The target is DaaA, the transcriptional regulator of the F1845 fimbrial adhesin operon in Enterobacteriaceae.

Target sequence: MNSSDLYLSKKHGRTLSPGKMSESQFWLLAEISPVHSEKVLNALRDFLVLGYTRREACERHEVSQGYFSGALGRIQRTHQAVNRLVPFYISEAGIPYTG

Starting minibinder sequence: PSLDERLEEIAEKYFGGNEEAYEFVLDRLFEFDDSEDPNAEAILTFDGDNLIIKTYYPKSGTEEIYTVSVKGMSKKAREDFFSDLREAWDEANQ

Backbone model:
């Protein structure tokens, strides 16, 4: 009897993909995100910048996948918030900051 | 919350006292979600004391089947787990 099966389909494409983020972008996002553990930050970098799988990144840095997942979610929310703020700064950008 | 955060919360809610099942659910669902195959599908089934997750990846032609013991998980907890997971998954597609 298979009336209690749960079917899931890959229809969303909103998850940050492995290996797609530049080093510079990652550290800027990390700076303004509520993620403080050096171990999980290194695992996130392995995943987002270097393209390791979640399992590889977590094993390399001794981080549980649950802890990794929470931290990745915090990075993703920060990323989305920045994207939503961009229009307010681009159209109102004044004099560039220079020394 | 992100799908990743919702999945972690769901796994903790239903499997927080069973480290093997907790890690299993997150491993299988995250690997499925991280796949680049846009047509991949997963089927979750409770069979006796076991949770079975089958994943199908049409792009590579791969099928994977994974099993973990969930002995002691009540029928209501099983139903609520699927309901919460379905809701989280559907919300991610909004």

Every structure and effect described here is predicted, and none rests on a measurement.

## Round 1: position 93

With p.Asn93Gln, which lengthens an amide side chain in the binder's helix 3, predicted affinity is essentially flat. The binder cannot be placed reliably on the target before or after the swap, and the starting design stays.

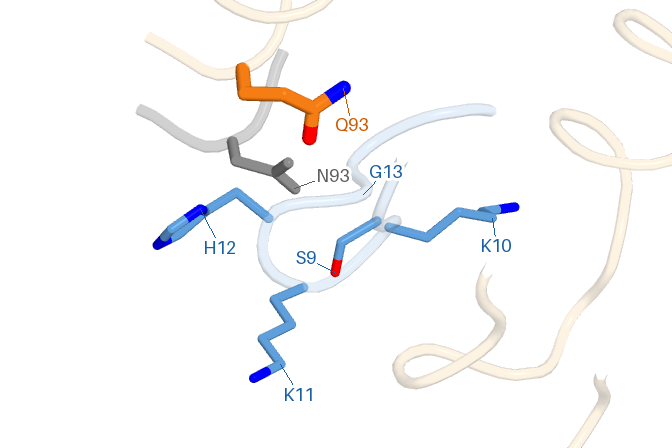
The p.Asn93Gln swap (old side chain gray, new orange) is shown with target residues Ser9 to Gly13 (blue). In every panel, a dashed line is a polar contact in that particular model; a bond that most other predictions lack is treated as absent in the text.

## Round 2: position 38

What is modeled here is p.Pro38Ser, and it appears to leave binding unaffected. Serine should make the loop before strand 1 more flexible, but the binding mode remains undefined and the swap is dropped.

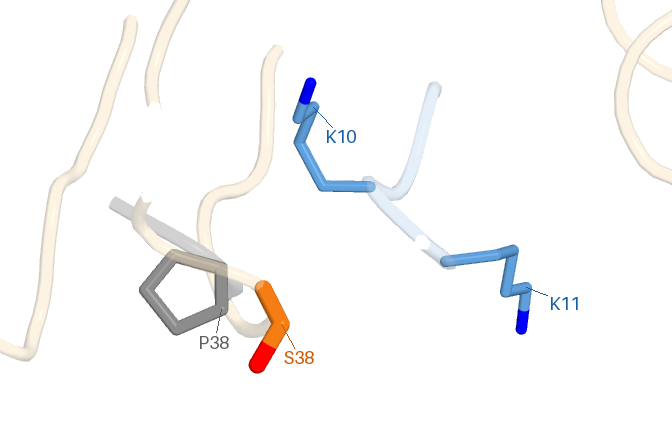
The p.Pro38Ser swap is shown with target Lys10 and Lys11.

## Round 3: positions 38, 39 and 86

Engineered into the starting design, p.Pro38Ser + p.Asn39Gly + p.Arg86Lys leaves predicted binding about the same. Loosening the entry to strand 1 and exchanging basic residues in helix 3 still yields no dependable placement, so nothing is kept.

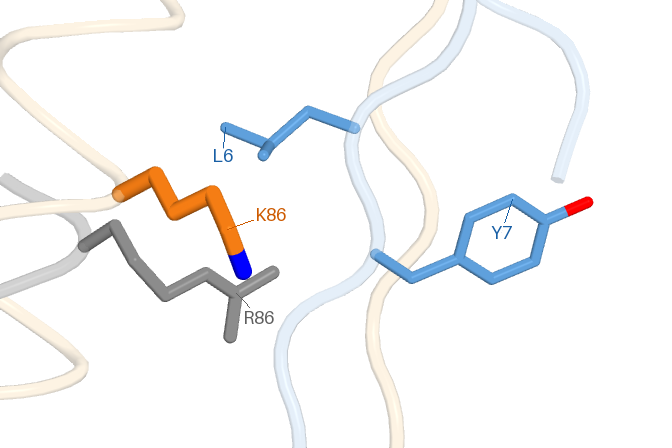
The p.Arg86Lys swap is shown with target Leu6 and Tyr7.

## Round 4: position 8

With p.Glu8Leu, predicted affinity goes up. The binder now adopts a defined pose, in which Leu8 of helix 1 rests against target Gln65. A nonpolar side chain is probably easier to bury here than a carboxylate, which must shed tightly held water. This variant becomes the best design so far.

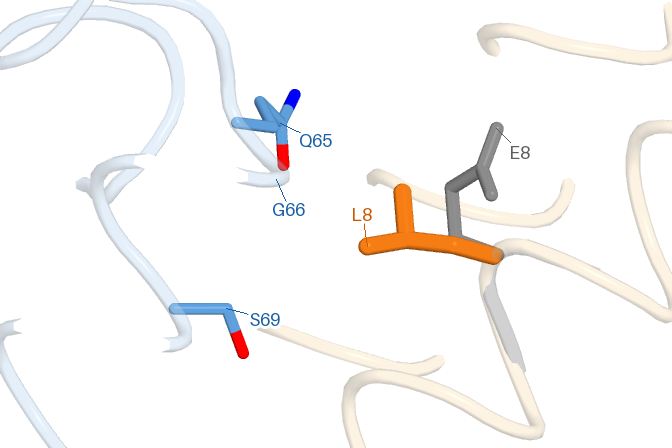
The p.Glu8Leu swap is shown with target Gln65, Gly66 and Ser69, the old binder laid onto the new pose.

## Round 5: positions 22, 23 and 93

The modeled change is p.Tyr22Lys + p.Glu23Asp + p.Asn93Gln, and it appears to enhance binding. In helix 2, Glu23 only lies against target Arg55, whereas the shorter Asp23 also forms a salt bridge with it. Position 22 makes no lasting contact either way, and position 93 trades packing against target Lys11 for faint contact with Ser9 to Lys11. The bridge is a plausible contributor, although no swap is isolated. All three are carried forward.

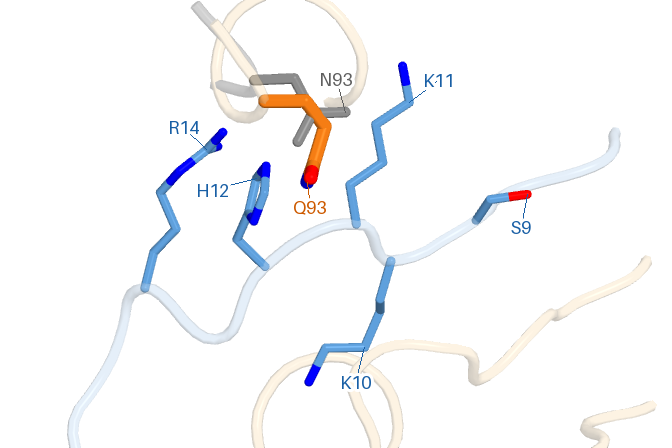
The p.Asn93Gln swap is shown with target Ser9 to His12 and Arg14.

## Round 6: positions 33 and 34

Introduced into the best design so far, p.Asp33Arg + p.Asp34Ser loosens predicted binding and is discarded. In helix 2, position 33 keeps its backbone hydrogen bond to target Lys10. Asp34, however, sits against target Pro18 and Phe47 and pairs with Arg54, while Ser34 merely grazes Lys10. The pose shifts, and binder Asp4 and Asp23 lose their bridges to target Arg54 and Arg55. This basic surface probably disfavors the added positive charge and the loss of two acids.

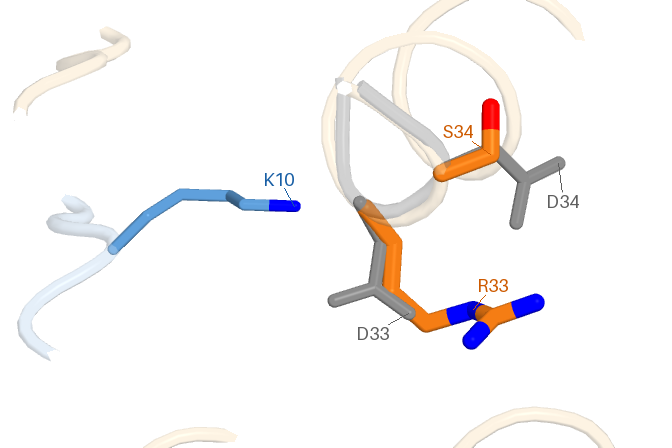
The p.Asp33Arg + p.Asp34Ser swaps are shown with target Lys10, the old binder laid onto the new pose.

## Round 7: positions 40, 41 and 85

For p.Ala40Gly + p.Glu41Leu + p.Leu85Phe, predicted affinity is down. In strand 1, Gly40 keeps the backbone pairing with target Lys10 but lacks alanine's packing against it, and position 41 stays peripheral. In helix 3, Phe85 reaches target Leu8 as well as Leu6. Other contacts form with target Leu6, Leu8 and Lys10, but binder Asp23 releases target Arg55. The losses, together with glycine's low strand propensity, may outweigh the gains. The set is dropped.

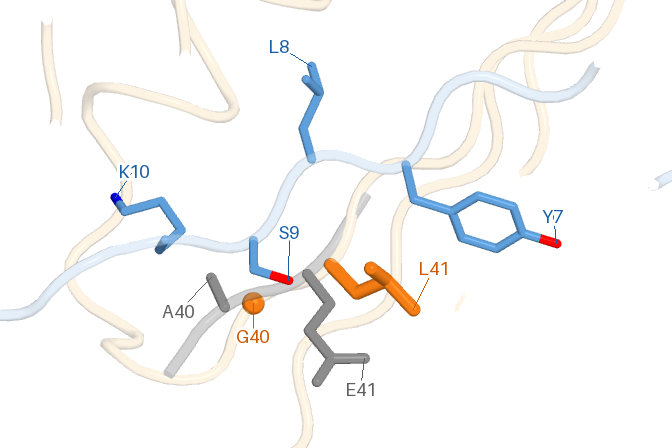
The p.Ala40Gly + p.Glu41Leu swaps are shown with target Tyr7 to Lys10.

## Round 8: positions 11, 38 and 93

Modeled together, p.Ala11Val + p.Pro38Glu + p.Gln93Asn appear to impair binding, and they are not kept. Position 11 in helix 1 has no persistent target contact, while positions 38 and 93 only skim the region around target Lys11, before and after. These contacts do not explain the decline.

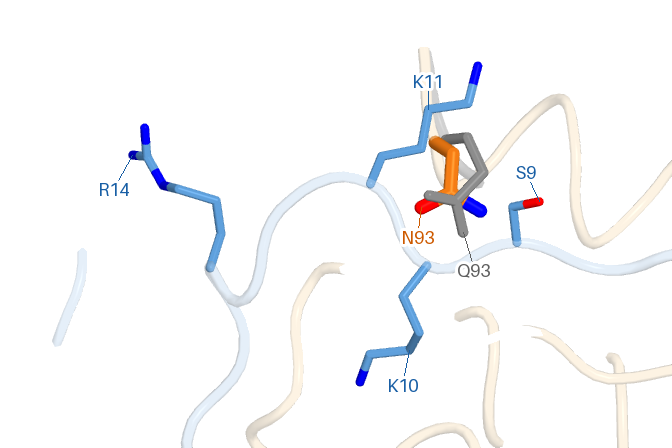
The p.Gln93Asn swap is shown with target Ser9, Lys10, Lys11 and Arg14.

## Round 9: positions 9, 38 and 39

Built into the best design so far, p.Glu9Ala + p.Pro38Ser + p.Asn39Gly is predicted to tighten binding. Position 9 in helix 1 stays unengaged. Where Pro38 and Asn39 hardly reach the target, Ser38 lies against its His12 and Gly39 pairs backbones with its Lys10. Binder Ser35 gains a backbone bond with target Arg14 and binder Trp89 meets target Ser9, although binder Arg86 loses a hydrogen bond to target Tyr7.

Added flexibility may let the loop follow the target chain. The same swaps at 38 and 39 bring no gain in round 3, so any benefit may require an established pose. All three are retained.

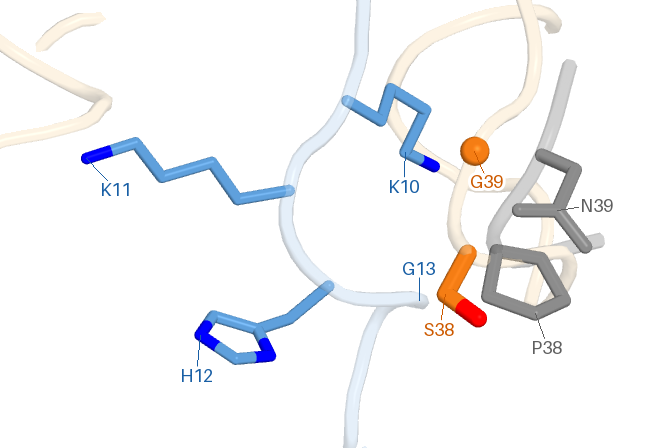
The p.Pro38Ser + p.Asn39Gly swaps are shown with target Lys10 to Gly13.

## Round 10: position 34

With p.Asp34Leu, predicted affinity falls sharply. Asp34 now bridges target Arg14 and Arg54, sits against Pro18 and Phe47, and makes a backbone hydrogen bond to Ser17. With leucine, no reliable pose remains. A nonpolar side chain presumably cannot replace a carboxylate between two arginines, despite the nearby hydrophobic residues. The swap is rejected.

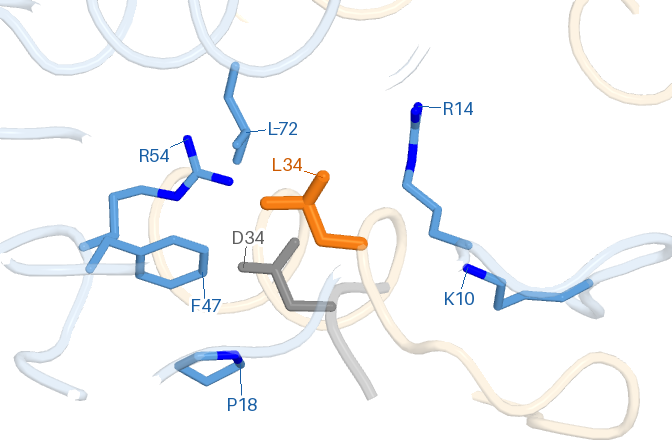
The p.Asp34Leu swap is shown with target Lys10, Arg14, Pro18, Phe47, Arg54 and Leu72.

## Round 11: positions 8, 23 and 34

What is modeled in this case is p.Leu8Gln + p.Asp23Trp + p.Asp34Arg, and it appears to impair binding severely. Gln8 loses target Gln65, Trp23 loses target Arg55, and Arg34 exchanges the aspartate's network for a glancing contact with target Lys10. The binder shifts, and its Asp4 leaves target Arg54 and Ser69. Charge repulsion at position 34 is likely, but its share cannot be separated. None is kept.

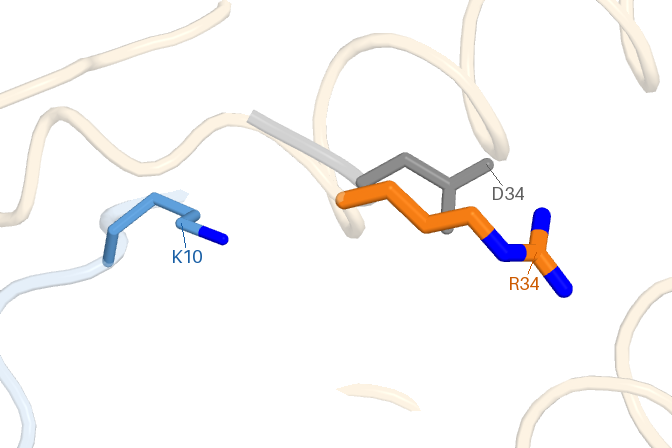
The p.Asp34Arg swap is shown with target Lys10, the old binder laid onto the new pose.

## Round 12: positions 19 and 86

Engineered into the best design so far, p.Glu19Lys + p.Arg86Lys tightens predicted binding, and both swaps are carried forward. Position 19 in helix 2 has no stable target partner, and either residue at 86 leans on target Leu6. Binder Asp23 loses its bridge to target Arg55, and binder Trp89 its packing against target Ser9, so the contacts leave the gain unexplained.

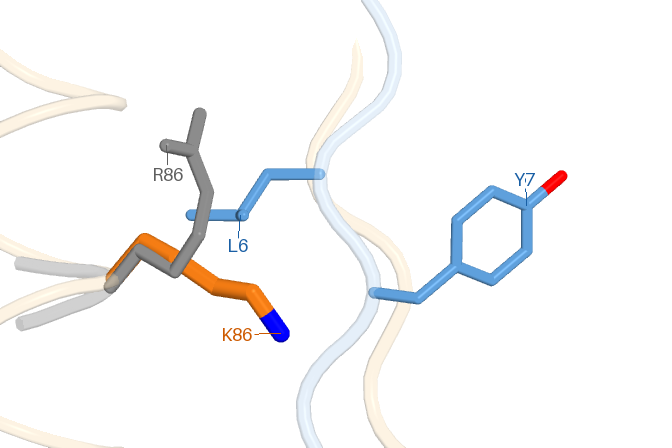
The p.Arg86Lys swap is shown with target Leu6 and Tyr7.

## Round 13: positions 34 and 40

For p.Asp34Thr + p.Ala40Ile, predicted affinity is far lower. Beforehand, Asp34 bridges target Arg14 and Arg54 and Ala40 pairs with target Lys10; afterward, the binder's placement is uncertain. Loss of the charge fits round 10, although bulky isoleucine could also crowd the strand pairing. Both swaps are dropped.

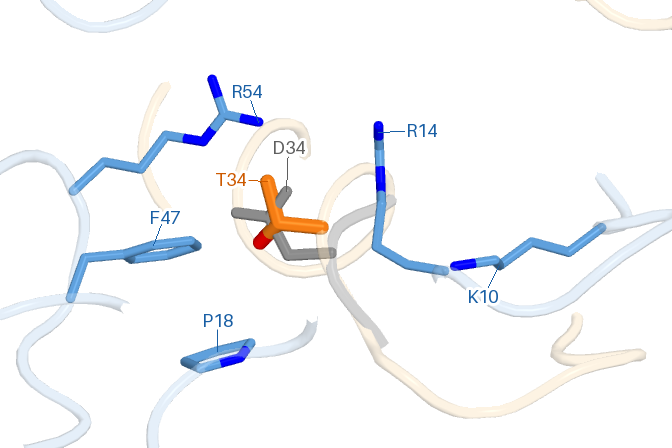
The p.Asp34Thr swap is shown with target Lys10, Arg14, Pro18, Phe47 and Arg54, the variant laid onto the earlier pose.

## Round 14: position 30

The modeled swap is p.Phe30Arg, and it appears to weaken binding greatly. Phe30 in helix 2 lies against target Arg54, whereas Arg30 only brushes target Gln65. Binder Asp23 and Asp27 stop packing against target Arg55, and binder Ser35 loses its backbone bond with target Arg14. An aromatic ring probably suits the arginine where another cation is repelled. Phe30 stays.

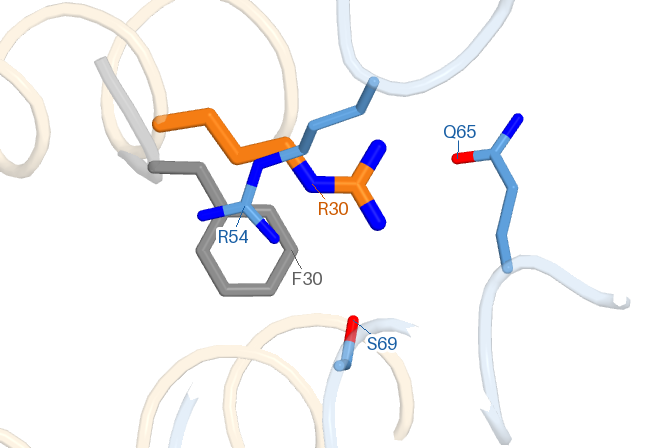
The p.Phe30Arg swap is shown with target Arg54, Gln65 and Ser69.

## Round 15: positions 29 and 33

Placed in the best design so far, p.Leu29Phe + p.Asp33Asn is predicted to loosen binding markedly. In helix 2, Phe29 meets target Leu8 more fully than leucine does, but binder Phe32 loses that contact. Asn33 keeps the backbone bond to target Lys10 while forfeiting the hydrogen bond and salt bridge to Arg14. New contacts with target Tyr7 and Ser9 do not compensate. The lost charge, the repacking or both may be responsible, and the pair is discarded.

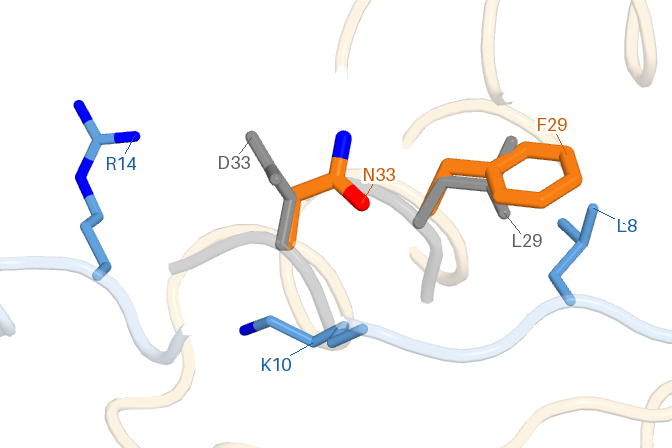
The p.Leu29Phe + p.Asp33Asn swaps are shown with target Leu8, Lys10 and Arg14.

## Round 16: positions 37 and 93

With p.Asp37Ala + p.Gln93Asn, predicted affinity drops steeply. Loop position 37 remains marginal to the interface, but Gln93 by now hydrogen-bonds to the backbone of target Lys11, and Asn93 does not. The salt bridge to target Lys20, a hydrogen bond to Gly13 and packing against Lys10 also go, despite new contacts with Lys10 and Ser17. Asparagine may be too short, and Asp37 may help shape the binder's loop. Neither swap is kept.

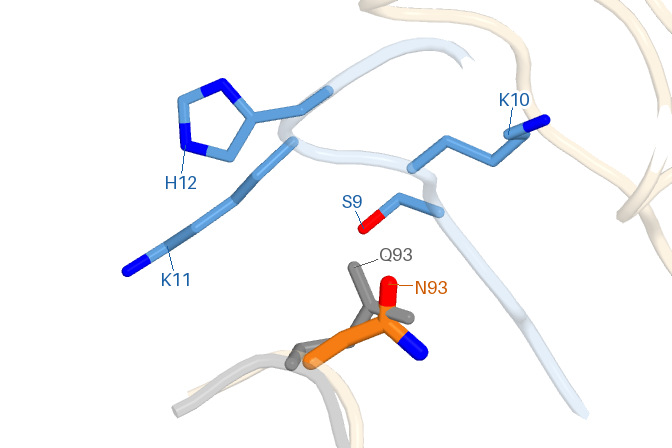
The p.Gln93Asn swap is shown with target Ser9 to His12.

## Round 17: positions 4, 30 and 82

Modeled together, p.Asp4Pro + p.Phe30Tyr + p.Phe82Ile appear to impair binding heavily. Beforehand, Asp4 engages target Arg54 and Ser69, Phe30 meets target Arg54, and Phe82 in helix 3 covers target Ser4 to Leu6. The variant has no trustworthy pose and is rejected. Proline removes a charge and may disturb helix 1, but either aromatic replacement could also contribute.

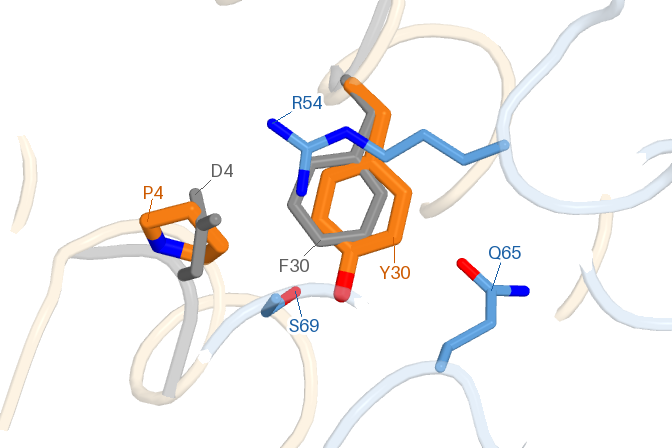
The p.Asp4Pro + p.Phe30Tyr swaps are shown with target Arg54, Gln65 and Ser69, the variant laid onto the earlier pose.

## Round 18: position 36

Engineered into the best design so far, p.Glu36Gln loosens predicted binding. The loop glutamate forms a salt bridge with target Lys20. Glutamine instead rests against target Lys20 and Ser17, with a backbone hydrogen bond to the latter. Binder Asp4 gains a bridge to target Arg14, while binder Ser38 loses its bond to target Gly13. Because the two side chains are similar in size, charge is the likely difference. Glu36 stays.

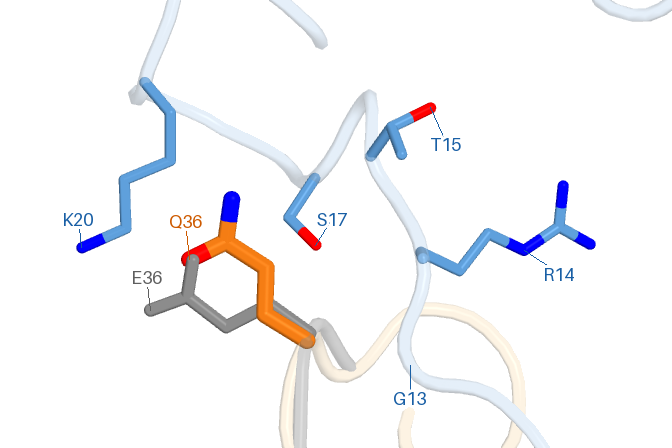
The p.Glu36Gln swap is shown with target Gly13, Arg14, Thr15, Ser17 and Lys20.

## Round 19: position 4

With p.Asp4Trp, predicted affinity is sharply down. Tryptophan still contacts target Ser69 but loses the hydrogen bond to it and the salt bridge to Arg54. Binder Asp33 and Asp34 also lose their bridges to target Arg14, and binder Asp27 its packing against target Arg55, suggesting that Asp4 helps align the wider charged interface. The swap is dropped.

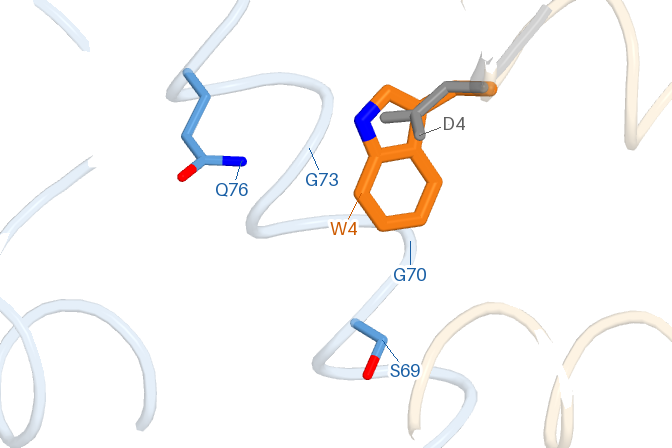
The p.Asp4Trp swap is shown with target Ser69, Gly70, Gly73 and Gln76, the old binder laid onto the new pose.

## The final design and what DaaA favors

The best design overall comes from round 12 and is predicted to bind far better than the start, with a well-defined interface. It carries p.Glu8Leu + p.Glu9Ala + p.Glu19Lys + p.Tyr22Lys + p.Glu23Asp + p.Pro38Ser + p.Asn39Gly + p.Arg86Lys + p.Asn93Gln.

Final sequence: PSLDERLLAIAEKYFGGNKEAKDFVLDRLFEFDDSEDSGAEAILTFDGDNLIIKTYYPKSGTEEIYTVSVKGMSKKAREDFFSDLKEAWDEAQQ

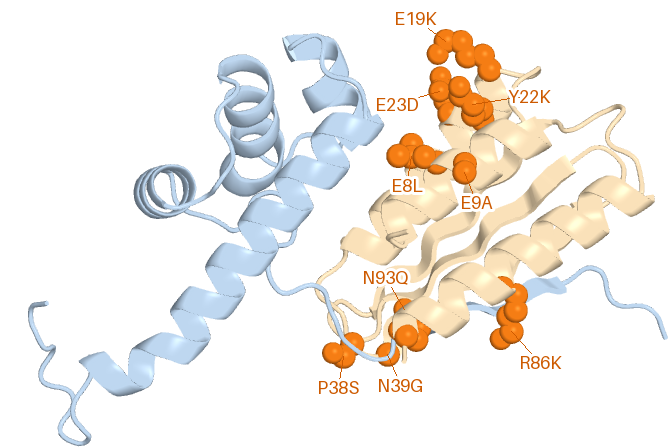
The final complex is shown with the target pale blue, the binder pale orange and side chains that differ from the start as orange spheres.

The predictions favor acidic binder residues facing the target's basic surface: Asp34 between Arg14 and Arg54, Asp4 at Arg54 and Ser69, and Glu36 at Lys20. They also favor aromatic Phe30 against target Arg54 and nonpolar Leu8 against target Gln65. Single swaps support each of these choices. Binder Asp33 at target Arg14, and binder Asp23 and Asp27 at target Arg55, extend the acidic face on less direct evidence.

The modeled interface also pairs binder strand 1 with the backbone of target Leu6, Leu8 and Lys10, while the binder's hydrophobic Phe32, Leu44, Phe82, Leu85 and Trp89 cover those leucines. Small residues at binder positions 38 to 40 and glutamine at 93 appear to suit this region, although that support comes from combined swaps. The predictions argue against removing the key carboxylates, placing positive charge opposite the target's arginines, or accepting extra packing at the cost of the charged network.